Client: The target is an ABM domain-containing protein from Pseudomonas: MLKLAINTIELQAQMDDDLHMEILSLLNRIKRISPHCVKYNLTPNTSSDGWIIKFTWLDTASMRNHFSSESLQALLTLLVSRCSKLYFEETFSTLE

The starting binder is a nanobody: QVQLVESGGGSVQAGGSLRLSCAASGSTSSIKAMAWFRQAPGKGREGVAVISSSTDYADAVKGRFTISQDNAKNTLYLQMNSLKPEDTAMYYCAALNFSFFFNWKILIKTARYWGQGTQVTVSS

Backbone model:
Amino acid sequence: MLKLAINTIELQAQMDDDLHMEILSLLNRIKRISPHCVKYNLTPNTSSDGWIIKFTWLDTASMRNHFSSESLQALLTLLVSRCSKLYFEETFSTLE
Amino acid sequence: QVQLVESGGGSVQAGGSLRLSCAASGSTSSIKAMAWFRQAPGKGREGVAVISSSTDYADAVKGRFTISQDNAKNTLYLQMNSLKPEDTAMYYCAALNFSFFFNWKILIKTARYWGQGTQVTVSS
Repeated sequence: MLKLAINTIELQAQMDDDLHMEILSLLNRIKRISPHCVKYNLTPNTSSDGWIIKFTWLDTASMRNHFSSESLQALLTLLVSRCSKLYFEETFSTLE
Repeated sequence: QVQLVESGGGSVQAGGSLRLSCAASGSTSSIKAMAWFRQAPGKGREGVAVISSSTDYADAVKGRFTISQDNAKNTLYLQMNSLKPEDTAMYYCAALNFSFFFNWKILIKTARYWGQGTQVTVSS
């Protein structure tokens, strides 16, 4: 039984192509440079301007090391400037 | 659902002290960090202090204000010493569903729950 650490970012923004590309570039960089980052997803939420970013980590320590990173700060700085709603959550998922 | 209620505000002369309290109720297990913000008339809301596994303070209050929580983790405090007229503001309690801190602008945009505020007035 593997318990993965998950952080999610729920946002609301007018997502034009430039913003979408900026977000994906930063997410991809986080995935490439962050130890034990399993994957990321950027998916539409149920509202027309809503989106969910999800990062999945092998363990809590790797996720928390990410919380002090310059790459997360860059992502959050972009999101704060472009989004009308922005919420963060930490949670867990179990793989069988 | 988390509800936050501030108390302990009031009027005090410069050099005095006040202790603010913030009682949290509801689904408090989701709270990862808590903070105090303040807003003076005609100004934007600004960060004062934040507590999680560690503490941080705005430069203007360092050495004078102390943020703390009791062991039950349902009550946040702000001890304010050596108060100045520029500390006059409405003080707000905030709760966050994450434990990291980069800067006050990110914190204010991302705080999940806010209290109604308690007024602090420091007269010269």

Where do they meet?

Consultant: At a helical stretch of the target, from Arg64 to Val80, and a strand, from Leu86 to Glu90. The nanobody's CDR3 loop covers this site with mostly hydrophobic contacts, while its Ser99 hydrogen-bonds to target Arg64 and Glu90. Numbering runs sequentially along each chain, with no antibody scheme. Structures and outcomes alike come from computation, not from an assay.

Client: Call the best design so far the parent. How does the variant with arginine in place of Lys109 compare with it?

Consultant: It closely matches the parent in predicted affinity. Both side chains hydrogen-bond to the backbone of target Val80 and Cys83 and rest against Val80, although arginine loses the contact with Leu86. Either long, basic residue seems to serve, and Lys109 stays.

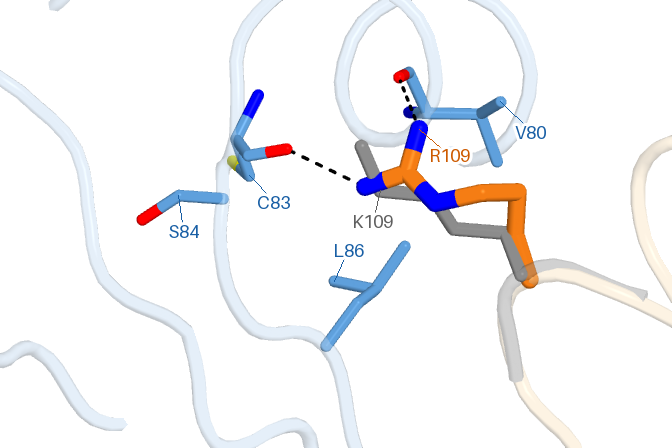
Arginine (orange) in place of binder Lys109 (gray), with target Val80, Cys83, Ser84 and Leu86 in blue. Dashes in these pictures mark polar contacts in a single prediction; only those that persist from model to model count as bonds in the text.

Client: What does tyrosine in place of Phe100 do to binding?

Consultant: It weakens predicted binding. Phe100 nestles among target Phe67, Leu72, Leu76 and Phe88, whereas the variant cannot be placed reliably. The added hydroxyl is probably unwelcome in such an oily patch, where it would shed water without an obvious partner.

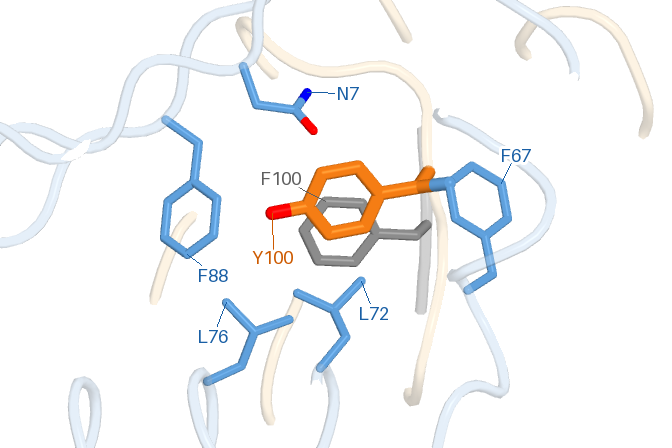
Tyrosine in place of binder Phe100, with target Phe67, Leu72, Leu76 and Phe88.

Client: Is binding impaired by methionine in place of Lys105?

Consultant: No, it is predicted to be preserved. Lys105 has no consistent contact here, and methionine only grazes target Val80, apparently too little to matter. The parent is unchanged.

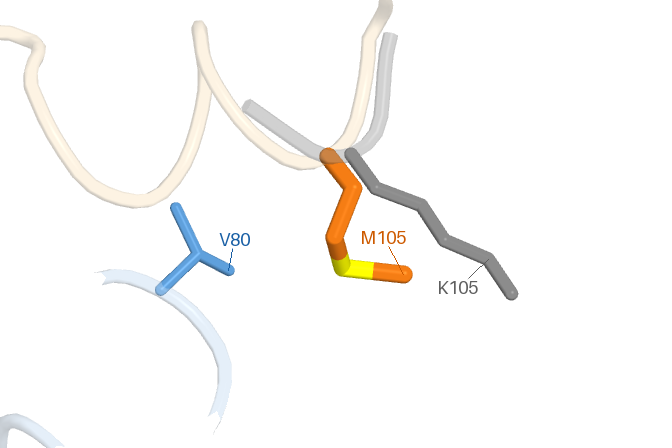
Methionine in place of binder Lys105, with target Val80.

Client: Does methionine in place of Arg112 compromise recognition of the target?

Consultant: Yes, modelled recognition suffers. Arg112 lies against target Tyr87, and with methionine no dependable binding arrangement emerges. Arginine's flat, charged tip suits an aromatic ring, so a plain nonpolar chain may be a poor substitute.

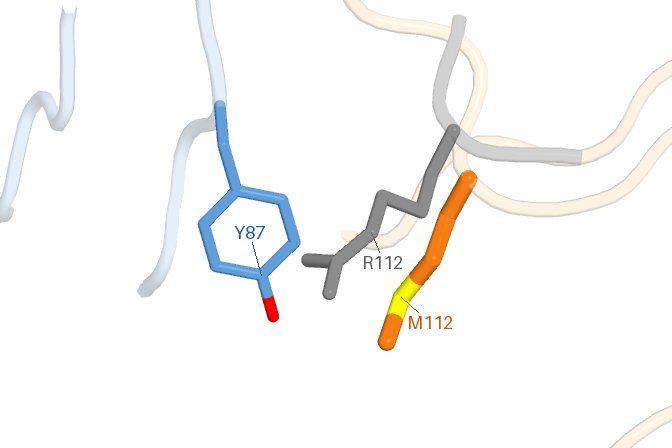
Methionine in place of binder Arg112, with target Tyr87.

Client: How would binding shift with phenylalanine in place of Leu107?

Consultant: It is not expected to shift. Neither residue keeps a contact with the target. Elsewhere, binder Phe98 gains target Phe67, while binder Phe100 trades Leu72, Leu76 and Phe88 for Ser68. The rearrangement brings no net benefit, so the parent stands.

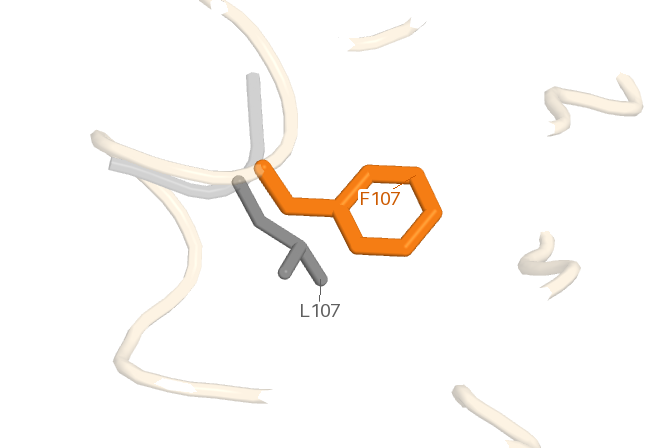
Phenylalanine in place of binder Leu107, with no target residue close enough to draw.

Client: How does tyrosine in place of Ile106 compare with the parent?

Consultant: It falls short in predicted affinity. Ile106 sits against target Leu76, a natural pairing of aliphatic side chains. The variant's placement is uncertain, but a larger ring with a polar tip plausibly fits less well.

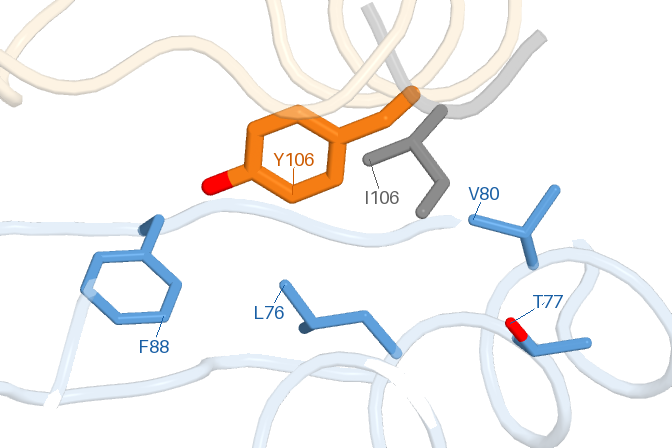
Tyrosine in place of binder Ile106, with target Leu76, Thr77, Val80 and Phe88.

Client: What does serine in place of Thr110 do?

Consultant: It weakens computed binding. Thr110 touches target Leu86, and the variant has no trustworthy structure on the target. Serine keeps the hydroxyl but lacks the methyl group, which suggests that this group supports the packing or the loop's shape.

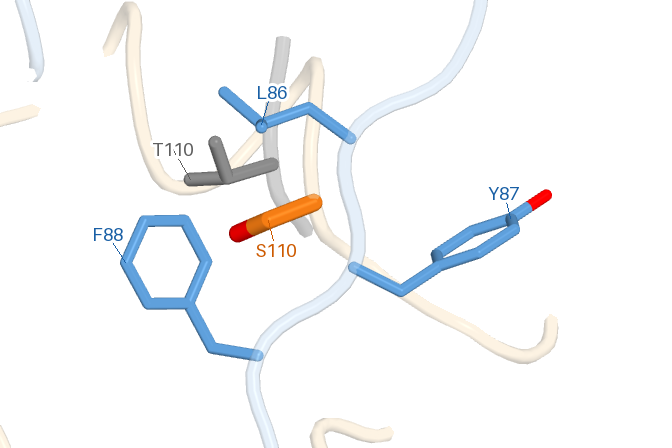
Serine in place of binder Thr110, with target Leu86, Tyr87 and Phe88.

Client: Is binding impaired by asparagine in place of Ile106?

Consultant: Yes, the prediction is that it is impaired. A polar amide replaces the hydrocarbon that meets target Leu76, and the new contacts cannot be established. Since tyrosine also does worse, the position seems to need both moderate size and nonpolar character.

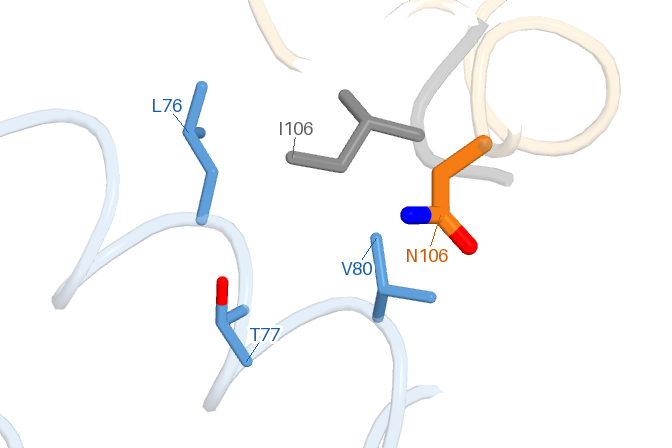
Asparagine in place of binder Ile106, overlaid on the parent's pose, with target Leu76, Thr77 and Val80.

Client: Does lysine in place of Phe98 compromise recognition?

Consultant: Yes, predicted recognition is compromised. Phe98 leans on target Phe88, while the lysine variant finds no convincing fit. A long, charged side chain may be hard to accommodate beside that ring.

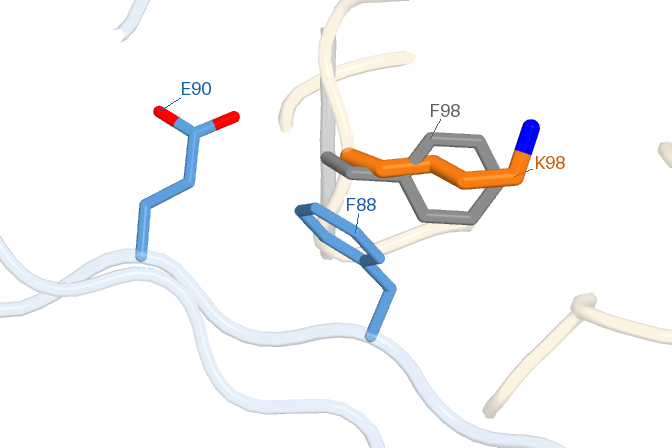
Lysine in place of binder Phe98, with target Phe88 and Glu90.

Client: How would binding shift with aspartate in place of Asn97?

Consultant: It is expected to weaken. Asn97 lightly brushes target Phe88, Glu89 and Glu90. The variant's geometry is unresolved, but a negative charge beside two glutamates would likely be repelled.

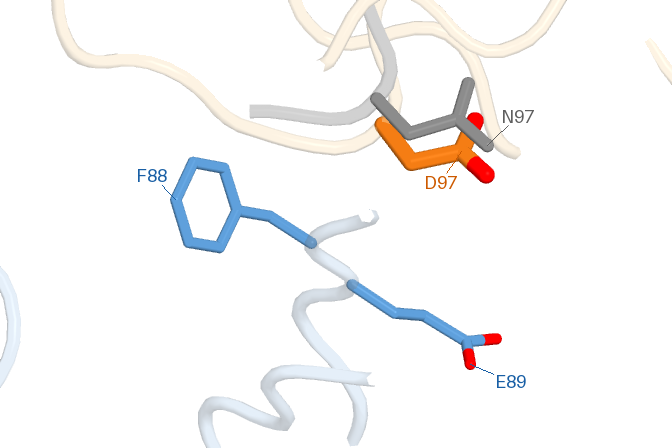
Aspartate in place of binder Asn97, with target Phe88 and Glu89.

Client: How does histidine in place of Phe102 compare with the parent?

Consultant: Its modelled affinity is lower. Phe102 spreads across target Ser68, Leu72, Gln73 and Leu76, and histidine yields no reliable complex. Its smaller, more polar ring probably covers this helical surface less well.

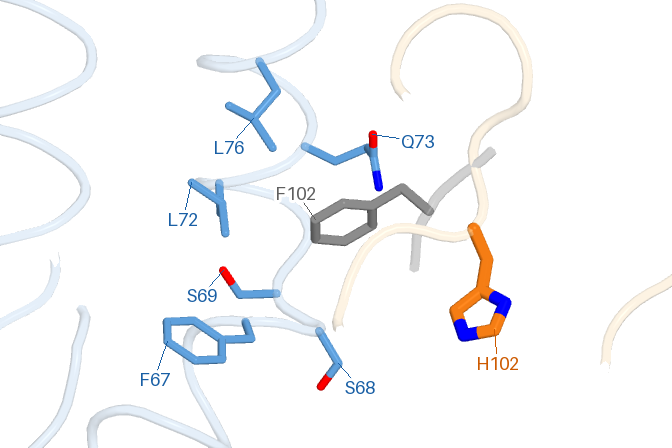
Histidine in place of binder Phe102, with target Ser68, Leu72, Gln73 and Leu76.

Client: What does histidine in place of Arg112 do to binding?

Consultant: It weakens predicted binding. The parent's contact with target Tyr87 gives way to an uncertain arrangement. Histidine is shorter and mostly neutral, so together with the methionine result it points to a need for arginine's reach, its charge, or both.

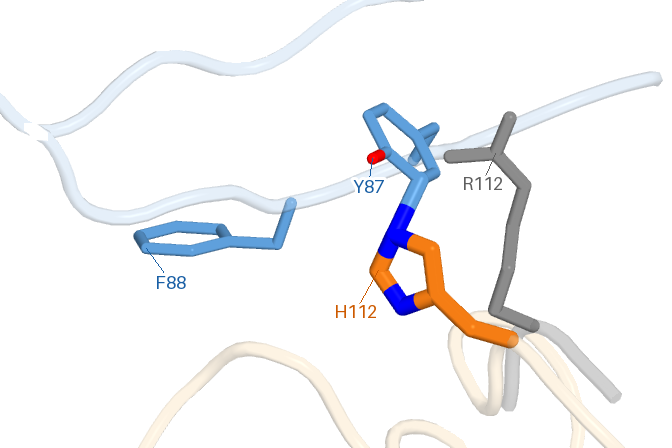
Histidine in place of binder Arg112, with target Tyr87 and Phe88.

Client: Is binding impaired by glycine in place of Phe98?

Consultant: Not at all; predicted binding is greatly enhanced, and this variant becomes the parent. The ring's packing against target Phe88 is gone, and glycine only skims Phe88 and Glu90. Binder Asn97 gains a hydrogen bond to target Glu89, although binder Phe100 loses target Leu72. Removing the side chain may give the loop room or flexibility to settle against the strand, which lysine would not offer. A residue that makes a contact is not necessarily the best one for its position.

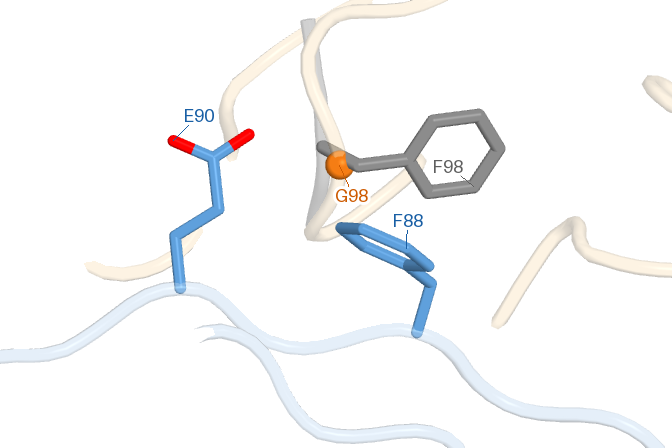
Glycine in place of binder Phe98, with target Phe88 and Glu90.

Client: Does serine in place of Asp56 compromise recognition?

Consultant: No, computed recognition improves, and the mutation joins Gly98 in the parent. Neither residue at this CDR2 position holds a contact with the target, so the contacts do not explain the gain.

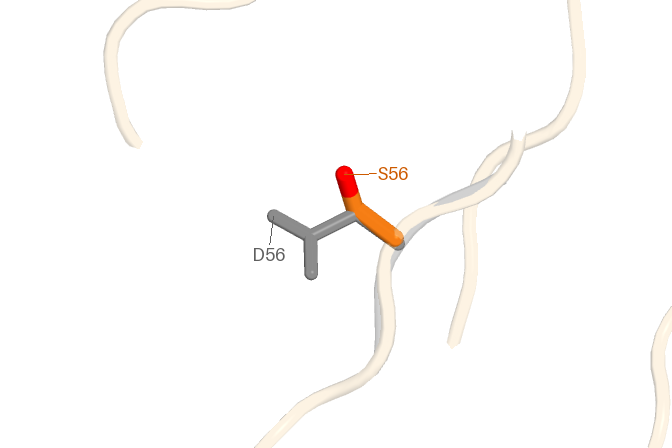
Serine in place of binder Asp56, with no target residue near enough to show.

Client: How would binding shift with proline in place of Phe100?

Consultant: It is predicted to weaken. Proline keeps target Phe67 and Phe88 but no longer reaches Leu76. Binder Gly98 gains a backbone-to-backbone hydrogen bond with target Phe88, and binder Arg112 a salt bridge with target Glu10, yet these do not compensate. As with tyrosine, the inference is that this patch prefers a large, wholly nonpolar side chain.

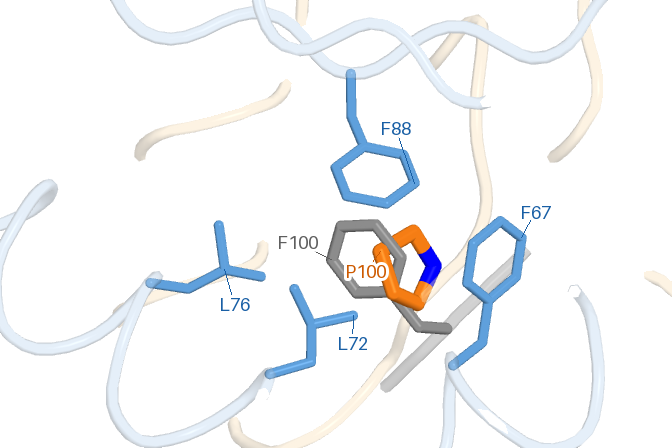
Proline in place of binder Phe100, with target Phe67, Leu72, Leu76 and Phe88.

Client: How does phenylalanine in place of Leu107 compare, now that the parent carries Gly98 and Ser56?

Consultant: It outperforms the parent in predicted affinity and is carried forward. Position 107 still makes no lasting contact. Binder Ser99 gains packing against target Arg64 and Phe67, while binder Ile106 loses target Val80 and binder Lys109 loses target Leu86. The benefit is probably indirect, through the loop's shape. The same mutation is neutral in the starting design, so its value depends on the rest of the sequence.

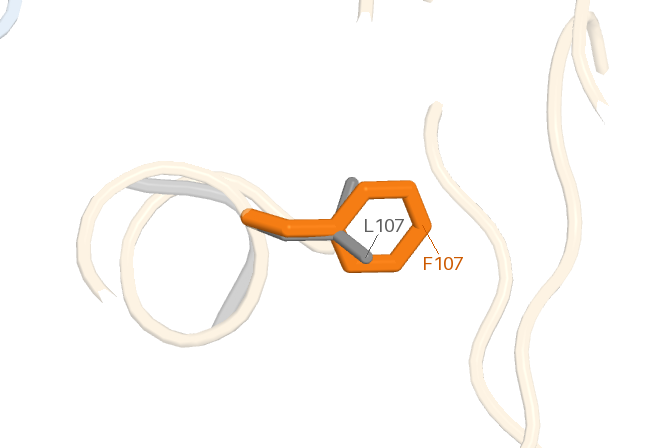
Phenylalanine in place of binder Leu107, with no target residue within drawing range.

Client: What does arginine in place of Lys109 do in this parent?

Consultant: Nothing notable; modelled binding holds steady. Lys109 now only rests against target Val80. Arginine keeps that contact and adds hydrogen bonds to the backbone of Val80 and Cys83, while binder Asn97 gains a backbone hydrogen bond with target Glu90. Extra hydrogen bonds need not help, perhaps because they replace bonds to water. Lys109 stays.

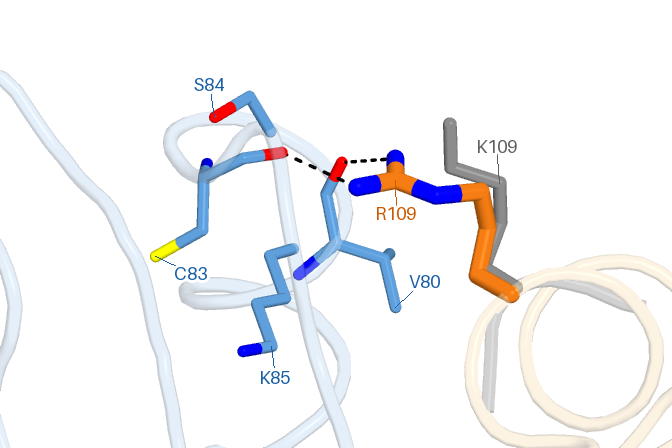
Arginine in place of binder Lys109, with target Val80, Cys83, Ser84 and Lys85.

Client: Which design is best overall?

Consultant: The one with glycine in place of Phe98, serine in place of Asp56 and phenylalanine in place of Leu107. It is predicted to bind far better than the start, and its interface is modelled with confidence. Its sequence is: QVQLVESGGGSVQAGGSLRLSCAASGSTSSIKAMAWFRQAPGKGREGVAVISSSTSYADAVKGRFTISQDNAKNTLYLQMNSLKPEDTAMYYCAALNGSFFFNWKIFIKTARYWGQGTQVTVSS

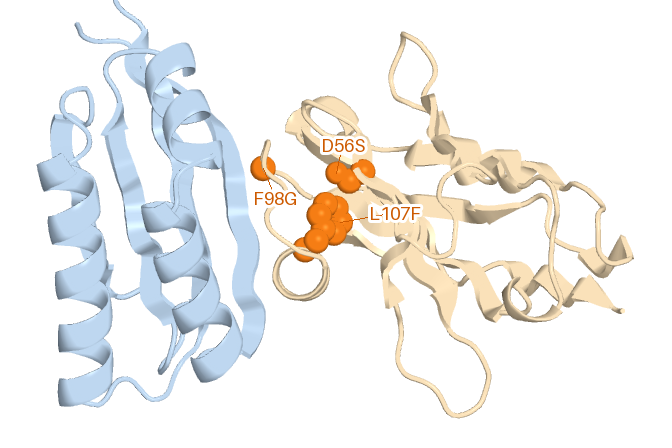
The final complex, with the target pale blue, the binder pale orange and the side chains that differ from the start as orange spheres.

Client: What does this target want from a binder?

Consultant: The predictions favor a hydrophobic core presented by CDR3. That means phenylalanine at binder position 100 against target Phe67, Leu76 and Phe88, another at 102 across the helical surface, isoleucine at 106 against target Leu76, and threonine at 110 against target Leu86.

Around that core they favor polar partners. Binder Asn97 hydrogen-bonds to target Glu89, and binder Ser99 to target Arg64 and Glu90. Binder Arg112 lies on target Tyr87 and, in the final design, forms a salt bridge with Glu89. Lysine or arginine serves at 109, beside target Val80. Glycine is strongly preferred at 98, and Ser56 and then Phe107 add to that gain without steady contacts of their own.

The predictions argue against making the core residues smaller or more polar, putting a bulky ring at 106, or swapping Arg112 for a shorter, neutral residue. They also disfavor lysine at 98 and a negative charge at 97, next to the target's glutamates.